Biochemist: The target is an MPN domain-containing protein from Alphaproteobacteria: MEIGTARDAERLLAPCFAGAEAEKLAILHLDGDRRAIAVDERPSCDLPLRAIVRAALEREAAGLIVAHNHPSGDPTPSPEDIEATRALAEVAARLGIQLHDHLIFAGGECTSFRALGLL

The starting binder is a nanobody: QVQLVESGGGLVQAGGSLRLSCAASRSTTPLLIMGWYRQAPGKQRELVADITVGGSTKYADSVKGRFTIARDNAKNTAYLQMNSLKPEDTAVYYCNADDLRTDEPPLWGQGTQVTVSS

Predicted structure:
Amino acid sequence: MEIGTARDAERLLAPCFAGAEAEKLAILHLDGDRRAIAVDERPSCDLPLRAIVRAALEREAAGLIVAHNHPSGDPTPSPEDIEATRALAEVAARLGIQLHDHLIFAGGECTSFRALGLL
Amino acid sequence: QVQLVESGGGLVQAGGSLRLSCAASRSTTPLLIMGWYRQAPGKQRELVADITVGGSTKYADSVKGRFTIARDNAKNTAYLQMNSLKPEDTAVYYCNADDLRTDEPPLWGQGTQVTVSS
Repeated sequence: MEIGTARDAERLLAPCFAGAEAEKLAILHLDGDRRAIAVDERPSCDLPLRAIVRAALEREAAGLIVAHNHPSGDPTPSPEDIEATRALAEVAARLGIQLHDHLIFAGGECTSFRALGLL
Repeated sequence: QVQLVESGGGLVQAGGSLRLSCAASRSTTPLLIMGWYRQAPGKQRELVADITVGGSTKYADSVKGRFTIARDNAKNTAYLQMNSLKPEDTAVYYCNADDLRTDEPPLWGQGTQVTVSS
């Protein structure tokens, strides 16, 4: 499946968070044509940079979209989320992997870091 | 198991040049990031330069245009050419390498003294 827009990514990733009562992380791996390669899911509220980069290299991903949920229903990115996302984007880019977006699923809504100007 | 073997360094007059080398022994694959940090007495360790396996470079502002980092992936070796050296470049230079493909911490060399006399 080709991922051309944030809505494409939302549709693919939303099922990962259905019914989730705790924060979890999903990582969508993309090839050079923005086609979905794999989705990894982790129980975590943190963005584990080294683990994400390792998996992306193993899968030979050219791009990433990361997502997590806020069970509280508040879609607001935390300062920690923002800082960790920018750190991931910098390291990934230097290794030839583009972080296209970070999505937050909260209260039945999906919020994009890129749309907020945070990427 | 993987060890960083450092060479180069020493004493040089201001305006001079030095070349540091750092080889990753016993590694079967190129390390993803290799580079140098430096630490002068009483100061915090700071990044000097690093280079990724793909050739992407990053430099501290204080060394841009004077230092050049390069690597030979077949030898798993990085090189730091230091030109137009200044007394403020005097420090211990530590080779650093990170293989982000594992959970192991970054590797550090034992350090090489660089002294630039005025």

Where do they meet?

Structural biologist: On a largely helical patch of the target, where Arg50, Arg54, Glu90 and Arg94 supply charge and Val53, Leu57 and Leu95 offer hydrophobic surface. Both chains are numbered sequentially, with no antibody scheme. All structures and binding outcomes here are computed, and none has been measured.

Biochemist: Take the binder edits p.Leu32Met and p.Ser56Gly. Leu32, in CDR1, grazes the target's Leu57 and Leu95, while Ser56, in CDR2, rests on its Arg94 and hydrogen-bonds to it through backbone.

Structural biologist: Predicted affinity falls, so the starting design remains the parent sequence. The variant has no reliable pose, leaving its contacts unknown. Glycine may give up packing and loosen the loop.

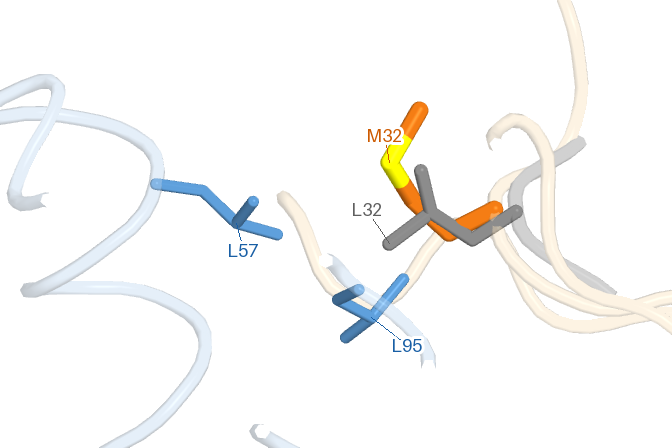
Close-up of p.Leu32Met near Leu57 and Leu95, with old side chains gray, new ones orange and target residues blue. Here and below, any dashes link polar atoms that lie close in one sampled model; the description keeps to bonds found in a majority of the models.

Biochemist: What about p.Leu32Phe, p.Asp98Pro and p.Leu100Phe? In CDR3, Asp98 forms a salt bridge with target Arg50, and Leu100 lies against Arg50 and Val53.

Structural biologist: Predicted affinity falls sharply, and the binder cannot be placed with confidence. Proline removes the charge and constrains the backbone, which could mask any benefit from either phenylalanine.

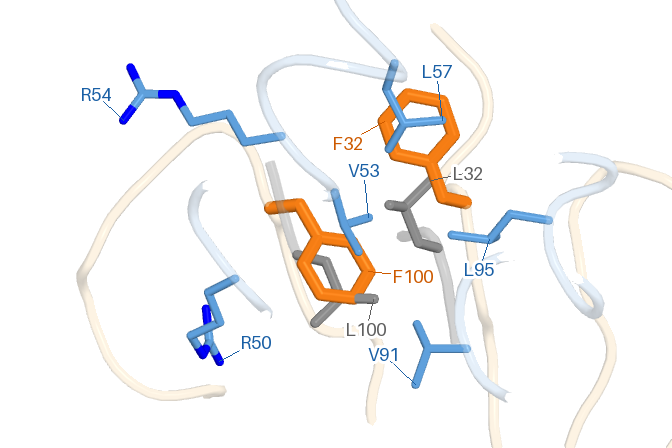
p.Leu100Phe and p.Leu32Phe beside target Arg50, Val53, Leu57 and Leu95.

Biochemist: And p.Asp99Tyr, p.Leu100Glu and p.Thr102Glu? Besides Leu100's packing, Asp99 brushes target Arg50 and Thr102 makes a backbone hydrogen bond with it.

Structural biologist: They bring a fall in predicted affinity, with no dependable pose. Glutamates might seem suited to an arginine-rich site, but position 100 also faces target Val53, where burying a charge is probably costly.

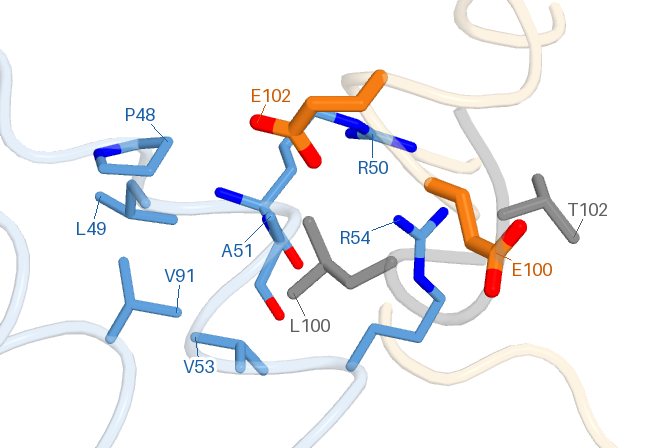
p.Thr102Glu and p.Leu100Glu overlaid on the parent pose, near target Arg50, Val53 and Arg54.

Biochemist: Consider p.Leu100Ser, p.Arg101Gln and p.Thr102Tyr. Arg101, between those two Arg50 contacts, lightly touches the target's Arg54 and Leu57.

Structural biologist: Predicted affinity falls a long way, and the docking is uncertain. Serine is likely too small and polar to replace leucine's packing, though the other edits may contribute.

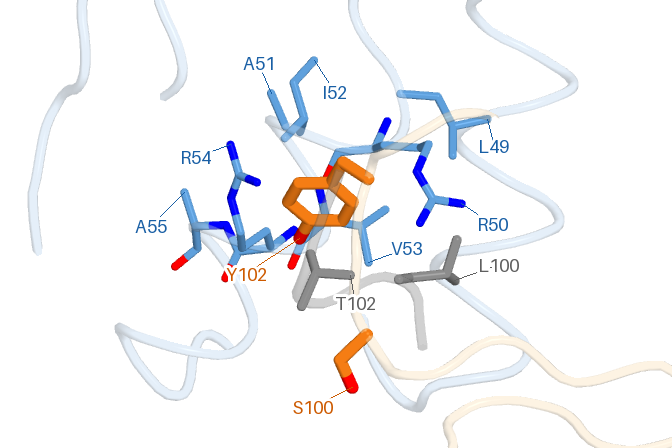
p.Thr102Tyr and p.Leu100Ser on the parent pose, with target Arg50, Val53 and Arg54.

Biochemist: In CDR2, what do p.Ile51Val, p.Ser56Gly and p.Lys58Thr do? Ile51 skims target Arg94, Ser56 leans on it, and Lys58 pairs with target Glu90.

Structural biologist: The fall in predicted affinity is large, and no convincing pose emerges. Perhaps shortening three side chains strips away contact without supplying a replacement.

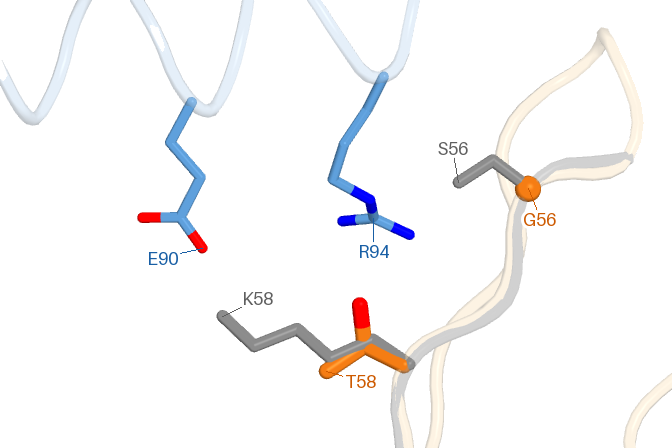
p.Ser56Gly and p.Lys58Thr superimposed on the parent pose, by target Glu90 and Arg94.

Biochemist: How about p.Thr57Phe with p.Glu104Ser? Thr57 only just reaches target Arg94, and Glu104 has a backbone hydrogen bond with target Arg50.

Structural biologist: Predicted affinity falls, leaving the placement in doubt. Losing a negative charge near a positive patch could matter, but the contacts offer no clear explanation.

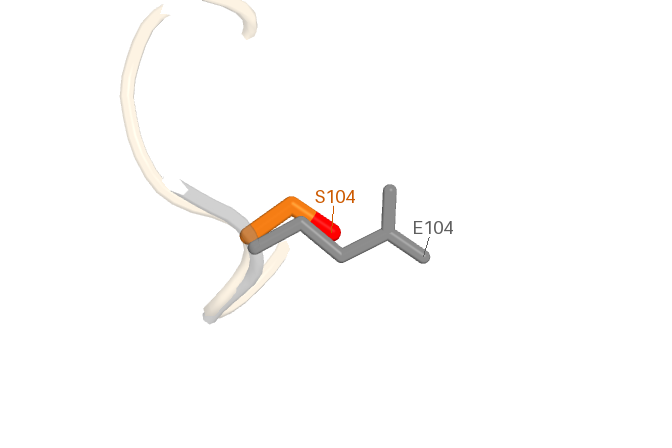
p.Glu104Ser, with no target residue close enough to draw.

Biochemist: Suppose the edits are p.Ile51Glu, p.Thr57Gly and p.Asp98Asn. Ile51 and Thr57 sit at the fringe of target Arg94, while Asp98 bridges to target Arg50.

Structural biologist: Here predicted affinity falls steeply, without a trustworthy pose. Asparagine keeps aspartate's shape but cannot form a salt bridge. Position 51 also usually points into a nanobody's core, so glutamate could disturb the fold.

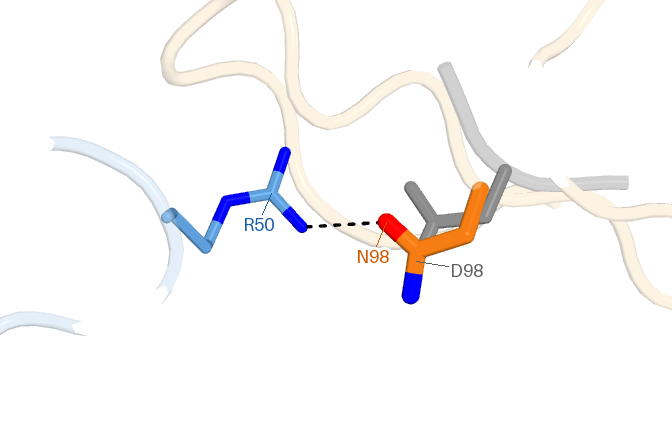
p.Asp98Asn next to target Arg50.

Biochemist: What of p.Asp50Gln and p.Asp98Trp? The binder's Asp50 and Asp98 form salt bridges with the target's Arg94 and Arg50, respectively.

Structural biologist: Predicted affinity falls, and the arrangement is unresolved. Both replacements are neutral, so lost charge pairing is a plausible cause.

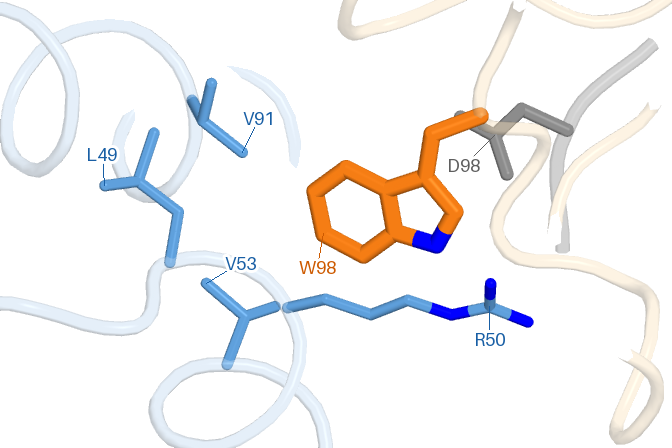
p.Asp98Trp among target Leu49, Arg50, Val53 and Val91.

Biochemist: Then p.Ser56Ile and p.Asp103Asn? Ser56 contacts target Arg94, and Asp103 makes a salt bridge with target Arg54.

Structural biologist: The result is a fall in predicted affinity, with no firm pose. The missing charge may be responsible, or branched isoleucine may fit the loop poorly.

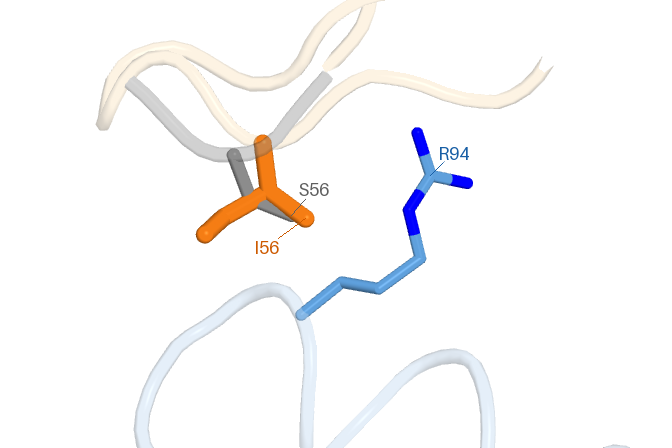
p.Ser56Ile alongside target Arg94.

Biochemist: What happens with p.Leu31Phe and p.Leu100Tyr? Leu31 has no consistent target contact, and Leu100 lies on the target's Arg50 and Val53.

Structural biologist: Predicted affinity rises, and this variant becomes the parent sequence. Tyr100 keeps both contacts and also reaches target Val91 and Leu95. Binder Leu32 and Ile33 now pack against Leu95, and Arg101 gains a backbone hydrogen bond with target Arg54. In exchange, the binder loses Thr52's packing on Leu95, Ser56's on Arg94 and Thr102's hydrogen bond with Arg50.

The broad ring probably covers more hydrophobic surface than leucine can. Phe31 makes no steady contact either, but an indirect contribution cannot be excluded.

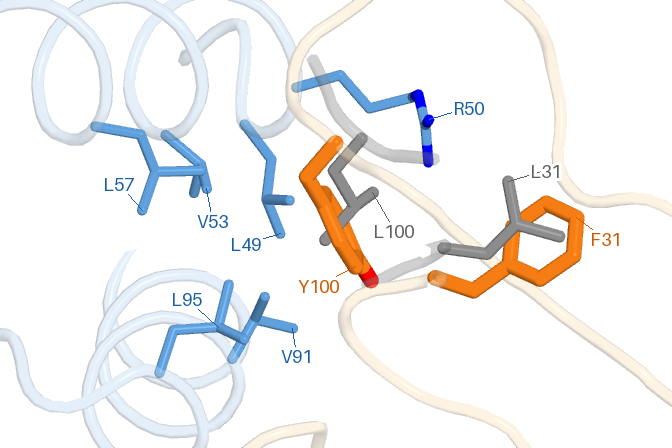
p.Leu100Tyr and p.Leu31Phe, with target Arg50, Val53, Val91 and Leu95.

Biochemist: On that parent, how do p.Asp50Ile, p.Asp98Ala and p.Pro105Ala fare? The aspartates pair with the target's Arg94 and Arg50, and Pro105 grazes Arg50.

Structural biologist: Predicted affinity falls heavily, and no pose is credible. Both arginines lose an acidic partner, and removing proline may also slacken CDR3.

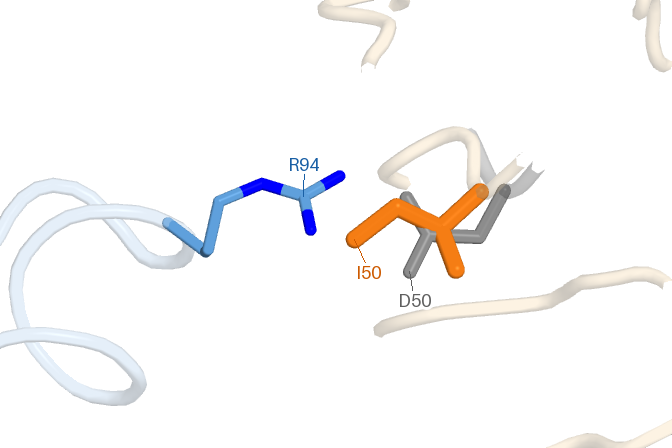
p.Asp50Ile laid onto the parent pose, near target Arg94.

Biochemist: And p.Ser56Pro, p.Tyr100Ser and p.Thr102Gly? Tyr100 covers the target's Arg50, Val53, Val91 and Leu95. Ser56 now only brushes Arg94, as Thr102 does Arg50 and Arg54.

Structural biologist: There is a large fall in predicted affinity, with the binder's position unsettled. Losing the ring's broad packing seems the likeliest cause, although proline and glycine could each reshape a loop.

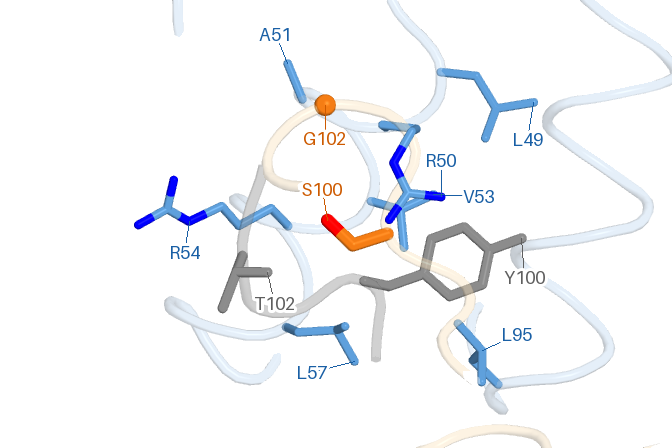
p.Tyr100Ser and p.Thr102Gly on the parent pose, facing target Arg50, Val53, Arg54 and Leu95.

Biochemist: Take p.Ile33Tyr, p.Ser56Tyr and p.Lys58Asn. Ile33 packs against target Leu95, Ser56 has that light touch on Arg94, and Lys58 bridges to Glu90.

Structural biologist: Predicted affinity rises sharply, making this the parent sequence. The pose shifts. Tyr33 stays on target Leu95, Tyr56 lies over Leu95 and Gly96, and Asn58 hydrogen-bonds to the backbone of Arg94. Binder Leu32 moves from Leu95 to target Arg54 and Glu58, and Thr52 trades Arg94 for target Leu57. Tyr100 lets go of Val91.

Glycine has no side chain, so Gly96 plausibly lets a flat ring lie close to the target's backbone. The Glu90 salt bridge appears dispensable in this combination, but no single edit can take the credit.

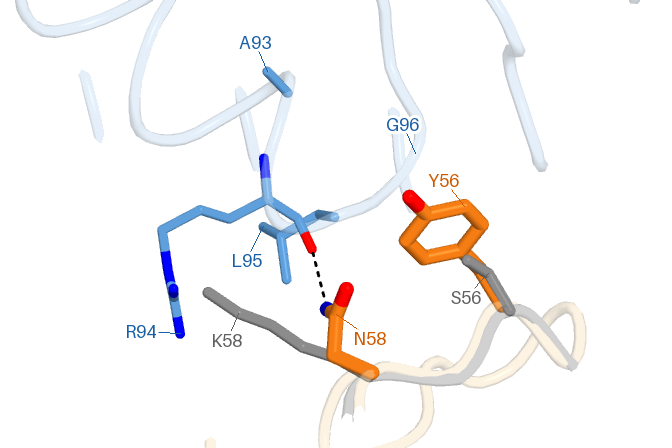
p.Ser56Tyr and p.Lys58Asn, with the two binders superimposed, by target Arg94, Leu95 and Gly96.

Biochemist: From there, what about p.Tyr56Asn and p.Asp99Glu? Tyr56 covers target Leu95 and Gly96, and Asp99 has a backbone hydrogen bond with target Arg54.

Structural biologist: Predicted affinity falls greatly, and the pose becomes unreliable. Asparagine probably cannot match the ring's coverage. The longer glutamate keeps the charge but might also unsettle CDR3.

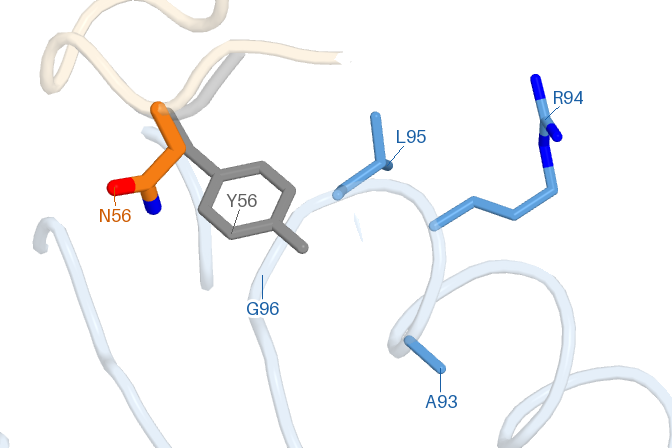
p.Tyr56Asn overlaid on the parent pose, near target Arg94, Leu95 and Gly96.

Biochemist: How about p.Leu32Phe, p.Tyr56Val and p.Asp98Glu? Leu32 nestles against the target's Arg54, Leu57 and Glu58, Tyr56 against Leu95 and Gly96, and Asp98 pairs with Arg50.

Structural biologist: Again predicted affinity falls steeply, with no secure placement. Each edit preserves hydrophobicity or charge while changing shape, suggesting that fit matters too: phenylalanine may crowd the helix, valine fall short, or glutamate overreach.

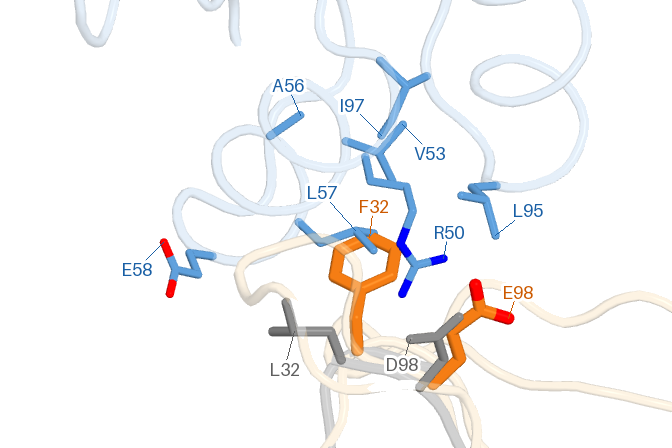
p.Leu32Phe and p.Asp98Glu on the parent pose, with target Arg50, Leu57 and Glu58.

Biochemist: And p.Leu32Arg, p.Asp98Leu and p.Tyr100Ile? Leu32 and Asp98 have those same contacts, and Tyr100 spans the target's Arg50, Val53, Arg54, Leu57 and Leu95.

Structural biologist: The variant's predicted affinity falls far below the parent's, and its pose is undetermined. A positive charge near target Arg54, a lost salt bridge and a smaller side chain at 100 could all contribute.

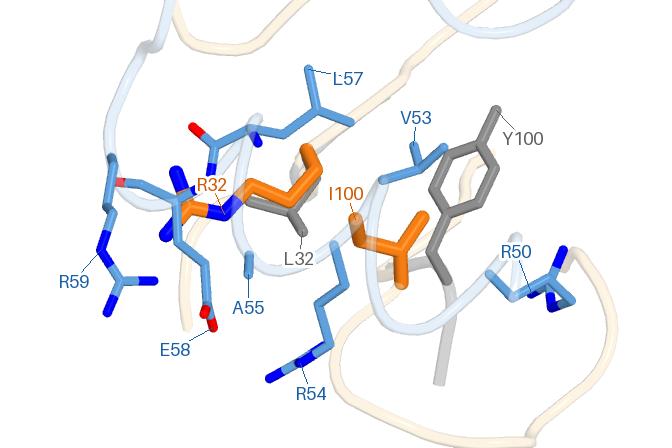
p.Tyr100Ile and p.Leu32Arg laid onto the parent pose, by target Val53, Arg54, Leu57 and Glu58.

Biochemist: Which design comes out best overall?

Structural biologist: The one carrying p.Leu31Phe, p.Ile33Tyr, p.Ser56Tyr, p.Lys58Asn and p.Leu100Tyr, with a confidently modelled interface and predicted affinity far above the start: QVQLVESGGGLVQAGGSLRLSCAASRSTTPFLYMGWYRQAPGKQRELVADITVGGYTNYADSVKGRFTIARDNAKNTAYLQMNSLKPEDTAVYYCNADDYRTDEPPLWGQGTQVTVSS

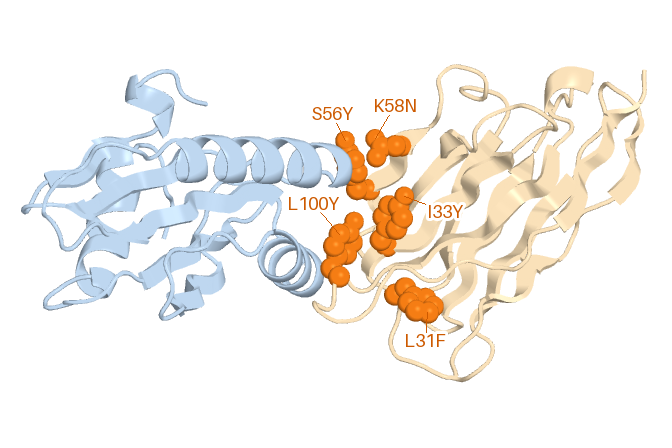
The whole final complex, target pale blue and binder pale orange, with side chains that differ from the start as orange spheres.

Biochemist: So what does this target want from a binder?

Structural biologist: The predictions favor broad aromatic packing with polar contacts around it. Binder Tyr100 covers the helical face from target Arg50 to Leu57 and reaches Leu95. Tyr33 and Tyr56 also meet Leu95, with Tyr56 extending over Gly96. Smaller side chains complete the fit: Leu32 against the helix, Thr52 on target Leu57 and Leu95, and Asn58 bonding to Arg94's backbone.

In CDR3, they favor Asp98 opposite target Arg50, supported by backbone hydrogen bonds from Arg101 and Glu104 to Arg50 and from Asp99 to Arg54. Arg101 also packs against Arg54, despite their like charges.

Since edits always come in groups, each preference is an inference. Still, the predictions argue against small or charged residues at binder position 100, shrinking Tyr56, and replacing Leu32 or Asp98, even with something chemically similar.